# Side-chain swaps in a minibinder against profilin

The target was profilin, with this sequence: MTVFFLLQVSKEELAKLVQGFEKQDILTSSGVTLAGNRYIYLSGTDRVIRAKLGKVGVHCMKTTQAVVVSLYEDPIQPQQAASVVEKLGDYLITCGY

The minibinder started as: MIKIKVLSKINDPNWLVIQMSSFKIPYLRAIILIKNKKNGKTKESKFKLVLGEGEAYFYYSGGEYDEKEVIKIIKKIAKIFEKALKEIQ

Backbone model:
């Protein structure tokens, strides 16, 4: 149950994640690293990145001024994590983020 | 009871980091990184915020922000997170 603990994302990890929304090959070649865990890239667009490591899934959404990241594991399904992330991201967009 | 643990460590003045989790649905966590709109100074800010019973934990750390504005964002984001979690149960 690793999702329950607080994550300490380094600025290097964040920079690669942010760049990876535009330059997908950064993440497809090196994975998505968060708090020292390297998640295998699954898919993405310019606004969404999905990755997985073992039982833990990652769903990321970029807005204009923010990035929303969800880590999840069973019984949470990828679509459920996407829904949570989308609702948070949509609110941030309405606030100008 | 929603409890916030503050962990500061993106040492990057350009981002505010908010983490949220819930005891009722411990299998999902959200991290929100908000780009600092000010020409940023680095600031570490810590606080506890109790919102209600047990649905989410989150913390605040990051670059310099107006604390009143940050608290408003955190309260609303926490409510949205709680509602979204109830919808996926």
């Amino acid at each position: 149950m690793t999702v329950f603990f607080l994550l300490q994302v380094s600025k290097e990890e964040l920079a690669k994640l942010v760049q990876g929304f535009e330059k997908q090959d950064i993440l497809t070649s090196s994975g998505v690293t968060l708090a020292g865990n390297r998640y295998i890239y699954l898919s993405g667009t310019d606004r969404v990145i999905r990755a997985k490591l073992g039982k833990v899934g990652v769903h990321c959404m970029k807005t204009t001024q923010a990035v929303v990241v969800s880590l999840y594991e069973d019984p949470i399904q990828p679509q459920q994590a996407a829904s949570v992330v989308e609702k948070l991201g949509d609110y941030l967009i309405t606030c100008g983020y | 009871m929603i409890k916030i643990k503050v962990l500061s460590k993106i040492n990057d003045p350009n981002w505010l980091v908010i983490q949220m989790s819930s005891f009722k649905i411990p299998y999902l966590r959200a991290i929100i990184l908000i780009k600092n709109k000010k020409n940023g100074k680095t600031k570490e800010s810590k606080f506890k915020l109790v919102l209600g019973e047990g649905e989410a934990y989150f913390y605040y750390s990051g670059g310099e922000y107006d604390e009143k504005e940050v608290i408003k964002i955190i309260k609303k984001i926490a409510k949205i997170f709680e509602k979204a979690l109830k919808e996926i149960q």

All structures and effects on binding were computed, not measured, and may be mistaken.

## The binder's helix and the strands beside it

The first candidate combined Tyr27→Lys and Ile80→Leu in the binder and ranked level with its parent, the starting design. In its loop, Lys27 kept the backbone hydrogen bond to target Glu73 and added a salt bridge to it, but gave up contact with target Asp74. On the helix, Ile80 had touched target Lys87, Leu88 and Tyr91, whereas leucine reached only Tyr91. A gain and a loss may have cancelled, and neither swap was kept.

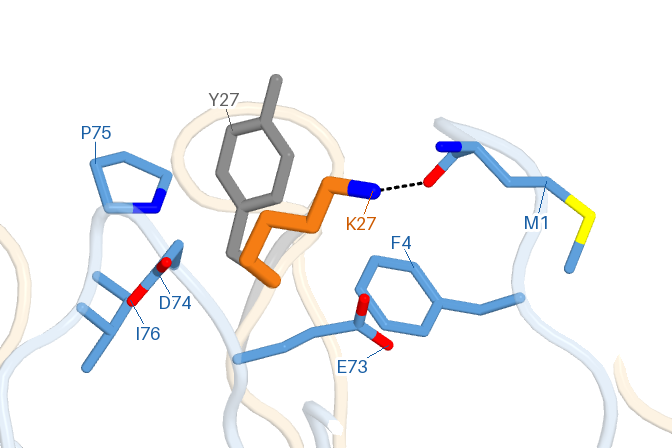
Binder Tyr27→Lys, with the old side chain in gray, the new one in orange, and target residues including Glu73, Asp74 and Pro75 in blue. The close-ups each come from a single predicted structure, whose polar contacts are dashed; only those that persist from model to model count as bonds in the text.

Ala30→Val, in the binder's third strand, left predicted binding about the same and was not retained. Alanine had only grazed target Val69, Ser70 and Leu88. The larger valine settled against Leu88, but binder Leu28 lost target Tyr72, Ile76 and Ala81, so filling one gap may have loosened the fit nearby.

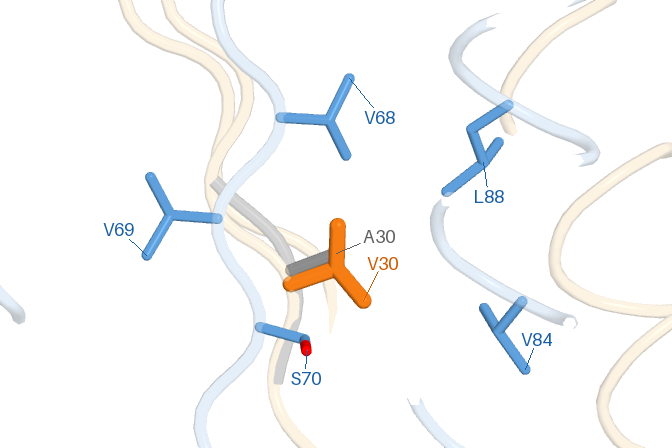
Binder Ala30→Val among target Val69, Ser70 and Leu88.

Ile88→Leu, at the end of the binder's helix, made no real difference to the ranking, so the parent stayed. Both isomers lay against target Gln80 and Val84, although the hydrogen bond from the binder backbone to Gln80 disappeared. Either hydrophobic shape seemed acceptable here.

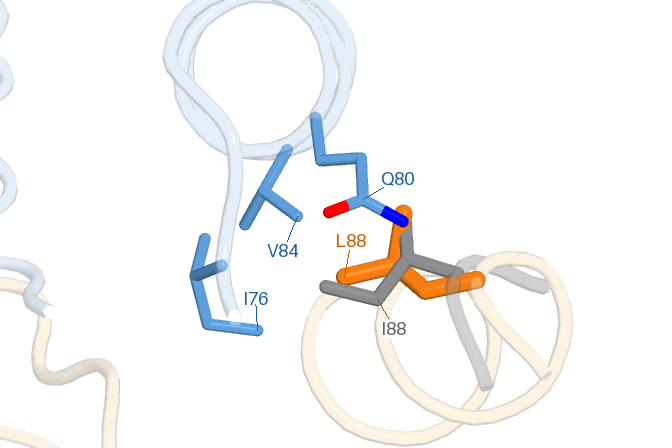
Binder Ile88→Leu beside target Ile76, Gln80 and Val84.

Ser8→Ala, in the binder's first strand, was predicted to improve binding, and this candidate became the parent. The swap removed a hydroxyl group, but neither residue made a steady contact with profilin, so the contacts did not explain the gain.

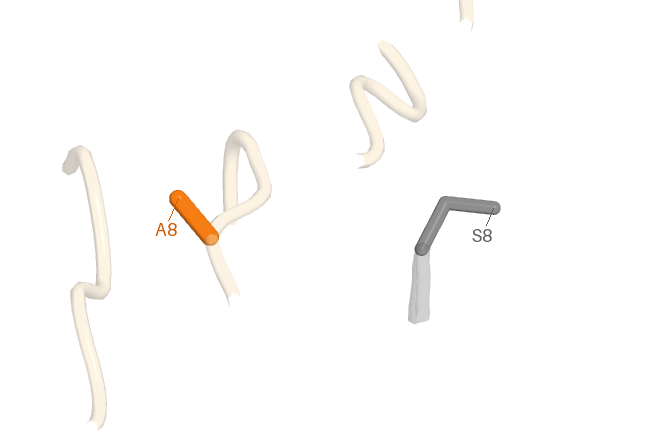
Binder Ser8→Ala, with the old binder laid onto the new pose and no target residue near enough to draw.

With Ile32→Val, the candidate ranked alongside the new parent and was set aside. From the binder's third strand, isoleucine had spanned target Val68 and Leu88. Valine, a carbon shorter, touched only Val68. Other binder residues, including Met20 and Ile77, also lay near Leu88, which may have made that contact dispensable.

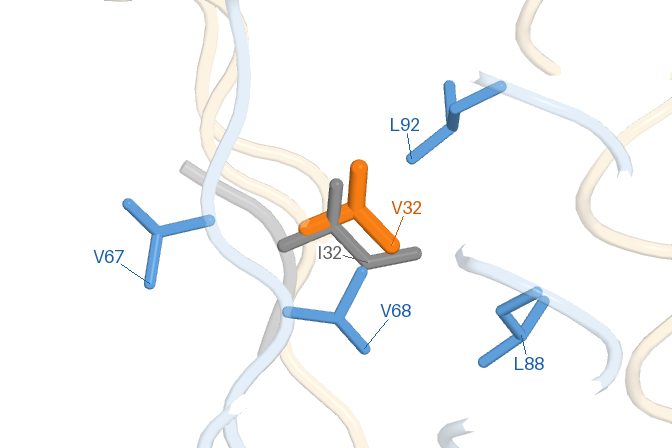
Binder Ile32→Val near target Val68, Leu88 and Leu92.

Ile77→Glu, on the binder's helix, was predicted to be roughly neutral for binding and was not carried forward. Glutamate kept isoleucine's contacts with target Leu88 and Tyr91 and also reached Leu92. Its methylene groups could plausibly supply some of the same nonpolar surface, while its charge found no salt-bridge partner on the target.

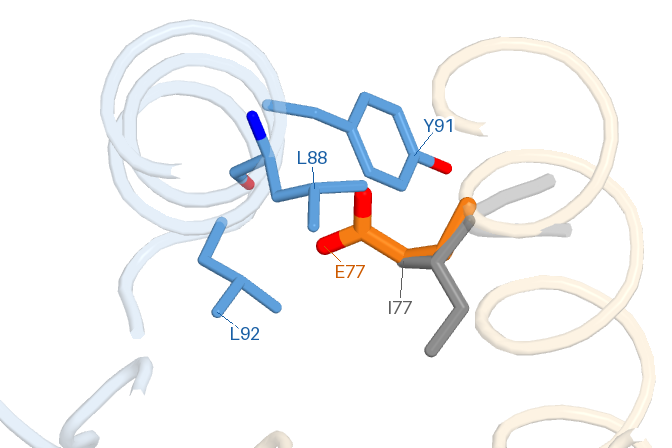
Binder Ile77→Glu facing target Leu88, Tyr91 and Leu92.

## The target's N-terminal segment

Lys5→Arg, in the binder's first strand, hardly moved the ranking, and lysine remained. Lysine had brushed target Phe4, and arginine brushed Val3 as well, while binder Asp12 lost touch with target Lys11. Exchanging one long, positive side chain for another apparently mattered little at this fringe of the interface.

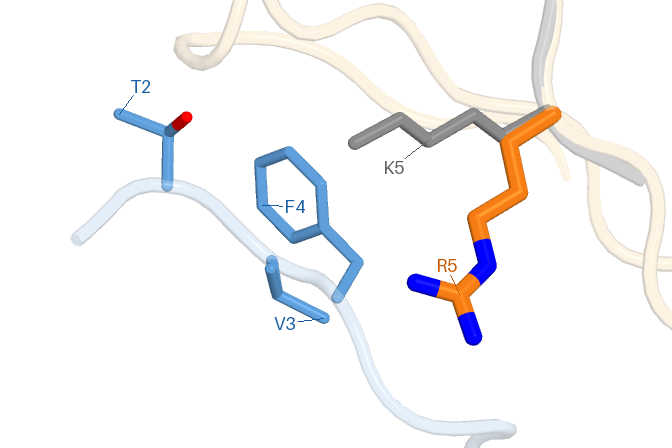
Binder Lys5→Arg near target Thr2, Val3 and Phe4.

Made together, Lys9→Tyr and Ile31→Leu ranked higher, and both passed into the parent. Binder Lys9 had scarcely reached target Gln8. Tyrosine rested against target Leu6 and hydrogen-bonded to the target backbone at Leu7 and Val9, its ring and hydroxyl suiting a loop that offered both nonpolar side chains and free backbone groups. Binder Leu31 kept the backbone pairing with target Val69 but lost isoleucine's contact with target Leu7. The new contacts made tyrosine a tempting explanation, but neither swap was tested alone, so the credit stayed with the pair.

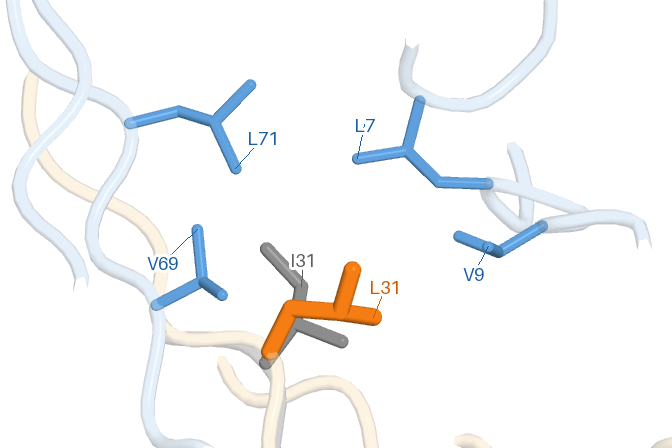
Binder Ile31→Leu among target Leu7, Val9, Val69 and Leu71.

## The target helix from Val84 to Tyr91

Phe81→Leu, on the binder's helix, was predicted to impair binding severely and was rejected. The phenyl ring had covered target Val84 and Leu88, whereas leucine only skimmed Val84. Farther away, binder Tyr9 lost its contact with target Leu6 and its hydrogen bond to target Leu7. The smaller side chain probably left the hydrophobic patch underfilled and let the binder shift.

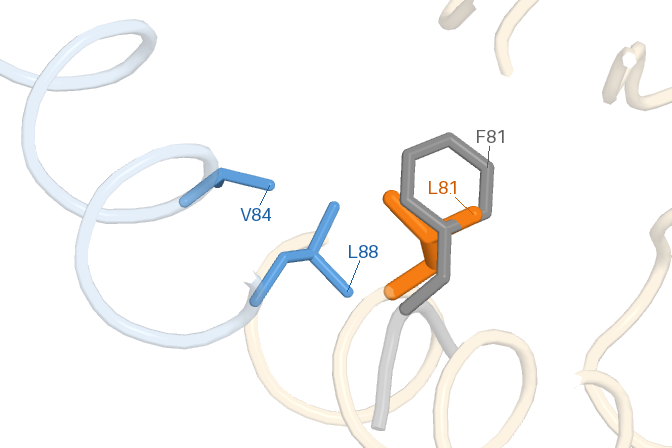
Binder Phe81→Leu opposite target Val84 and Leu88.

At the same position, Phe81→Trp ranked lower than the parent, which kept its phenylalanine. Tryptophan still met target Val84 and Leu88, but binder Tyr9 lost its hydrogen bonds to the target backbone, and binder Leu28 lost target Tyr72. Taken with the leucine result, this suggested a site sensitive to size and shape, where a larger ring fitted only at a cost elsewhere.

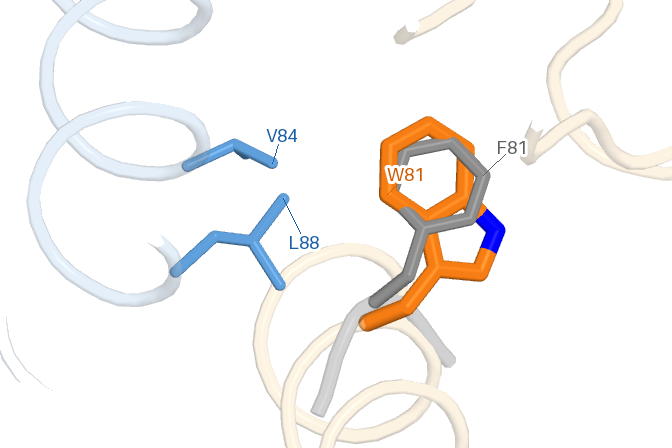
Binder Phe81→Trp opposite target Val84 and Leu88.

Predicted binding improved with Ala84→Glu, which was carried forward. Binder Ala84 had touched only target Val84, and the longer glutamate extended to target Lys87 too. A negative charge near that lysine may have helped, although Glu84 formed no salt bridge with it and the one from binder Glu87 disappeared. The packing around target Leu88 also changed, with binder Ile32 gaining contact as Phe81 lost it.

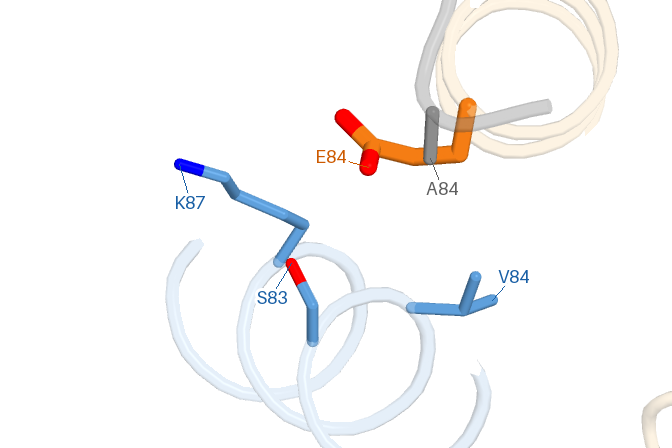
Binder Ala84→Glu beside target Ser83, Val84 and Lys87.

Against this parent, Lys76→Met ranked lower and was dropped. Both binder side chains leaned on target Tyr91, while binder Ile34 lost its contact with target Leu92. Lysine's positive charge may have been useful beside the aromatic ring or the solvent, but the contacts at this position did not reveal a cause.

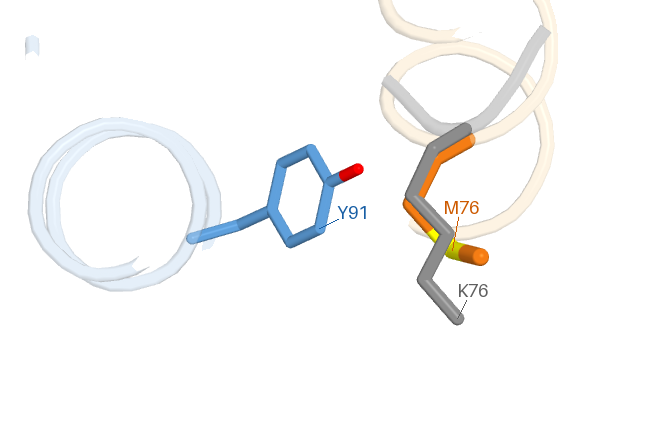
Binder Lys76→Met next to target Tyr91.

Ile80→Val, a turn along the binder's helix, was predicted to impair binding, so isoleucine stayed. Valine touched the same target residues, Lys87, Leu88 and Tyr91. Around it, binder Met20 lost target Leu88, and binder Ile73 gained target Leu92 and Cys95. The helix may have reseated less favorably around the shorter side chain. Leucine, the same size as isoleucine, had been tolerated earlier despite its reduced reach, though only in a paired swap.

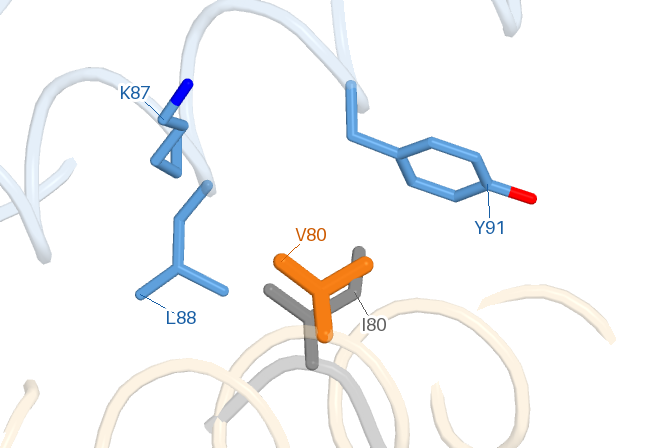
Binder Ile80→Val facing target Lys87, Leu88 and Tyr91.

## Around target Leu7 and the Glu73 loop

The candidate with Gln19→Leu, in the binder's second strand, ranked below the parent and was discarded. Glutamine had lain along target Leu6 and Leu7 while hydrogen-bonding to the backbone of the latter. Leucine preserved the nonpolar contacts but had no amide to make that bond. Despite its hydrophobic neighbors, this position seemed to need a polar tip.

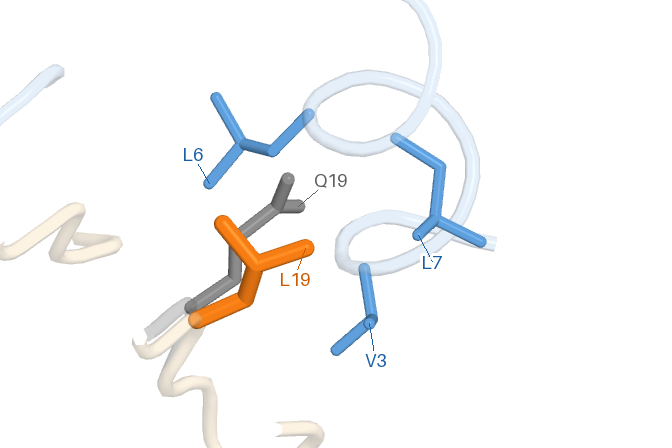
Binder Gln19→Leu near target Val3, Leu6 and Leu7.

Pairing Gln19→Leu with Tyr27→Lys was also predicted to impair binding, and neither was adopted. Binder Leu19 again lacked the hydrogen bond and now touched only target Leu7. Binder Lys27 formed its salt bridge with target Glu73 but surrendered tyrosine's contacts with target Asp74 and Ile76. Since Gln19→Leu had ranked lower alone, it could have accounted for the decline, and the added charge pair did not rescue it.

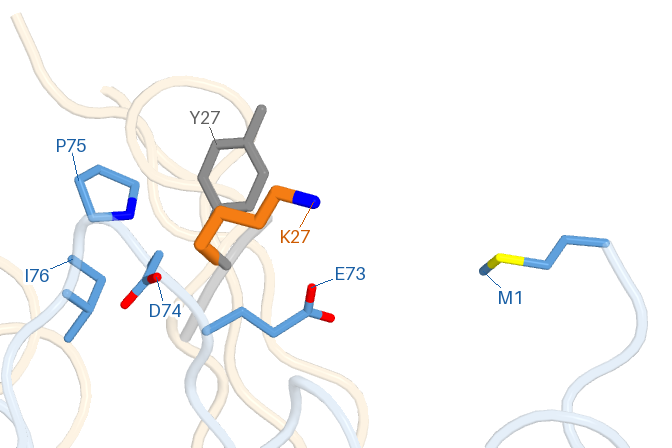
Binder Tyr27→Lys beside target Glu73, Asp74, Pro75 and Ile76.

Leu31→Phe, in the binder's third strand, lowered the ranking and was not kept. Leucine's steady contact had been its backbone pairing with target Val69. Phenylalanine retained this and pressed against target Leu7, Val9 and Val69, while binder Arg29 lost target Val3. The ring may have crowded the site, but the contacts gave no clear explanation. Touching more of the target did not guarantee a better prediction.

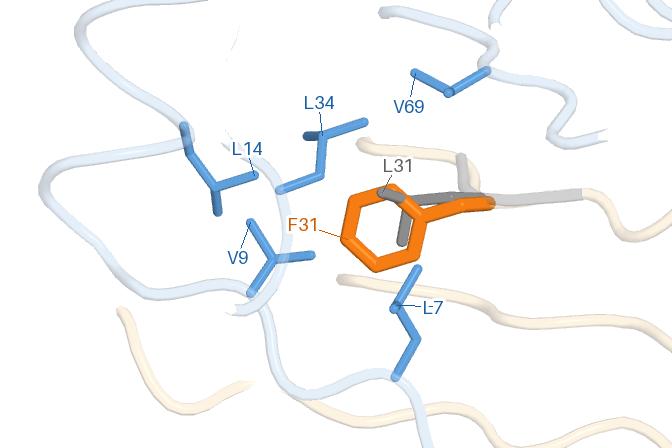
Binder Leu31→Phe among target Leu7, Val9, Leu14 and Val69.

## The helix tip at target Gln80

Ile88→Gln ranked far below the parent, which remained in place. Both binder residues touched target Gln80, and the new residue even added a hydrogen bond to it through the backbone. Elsewhere, binder Ile32 lost target Leu88 and binder Arg29 lost target Val3. Because leucine had been tolerated here in an earlier parent, the position probably needed hydrophobic character, although the local contacts did not explain so large a drop.

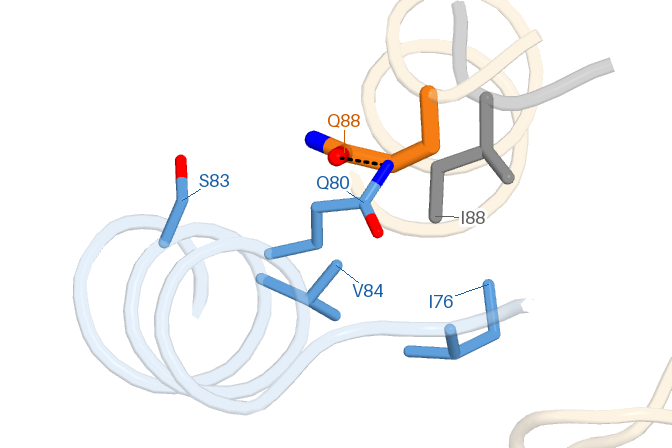
Binder Ile88→Gln near target Ile76, Gln80, Ser83 and Val84.

## The whole interface

The best design carried Ser8→Ala, Lys9→Tyr, Ile31→Leu and Ala84→Glu. It ranked far higher than the starting design, and its interface was predicted with confidence.

Its sequence was: MIKIKVLAYINDPNWLVIQMSSFKIPYLRALILIKNKKNGKTKESKFKLVLGEGEAYFYYSGGEYDEKEVIKIIKKIAKIFEKELKEIQ

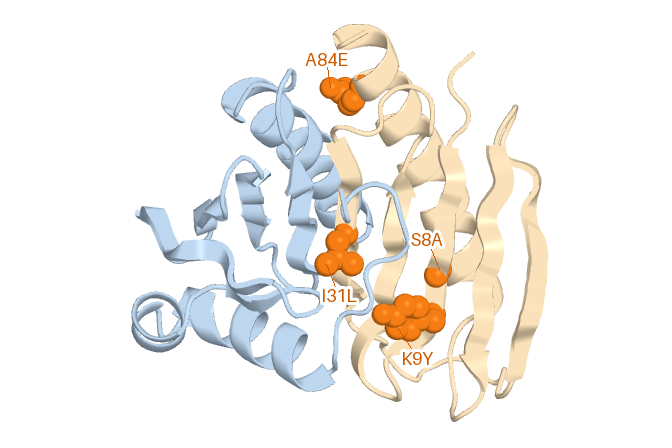
The final complex, with profilin in pale blue, the binder in pale orange, and side chains that differ from the start as orange spheres.

The predictions favored a binder built around backbone pairing, with binder Tyr27, Arg29, Leu31, Leu33 and Lys35 hydrogen-bonded to target Glu73, Leu71, Val69, Val67 and Gln65, respectively. Between them, hydrophobic Leu28, Ile32 and Ile34 of the binder reached target Val84, Leu88 and Leu92. Along the target's N-terminal segment, the favored side chains combined packing with hydrogen bonds to the backbone, most clearly binder Gln19. Binder Tyr9 and Leu31 were favored as a pair, although tyrosine's contacts did not persist in the final model, and Ala8 was favored without any steady contact.

Against the target's helix, the predictions preferred a binder with lysine at 76, an isoleucine-sized side chain at 80, phenylalanine at 81, glutamate at 84 and a branched hydrophobic residue at 88. They argued most strongly against shrinking binder Phe81 to leucine or putting glutamine at 88. They also disfavored tryptophan at 81, phenylalanine at 31, valine at 80, methionine at 76, and trading the amide of Gln19 for a purely nonpolar side chain.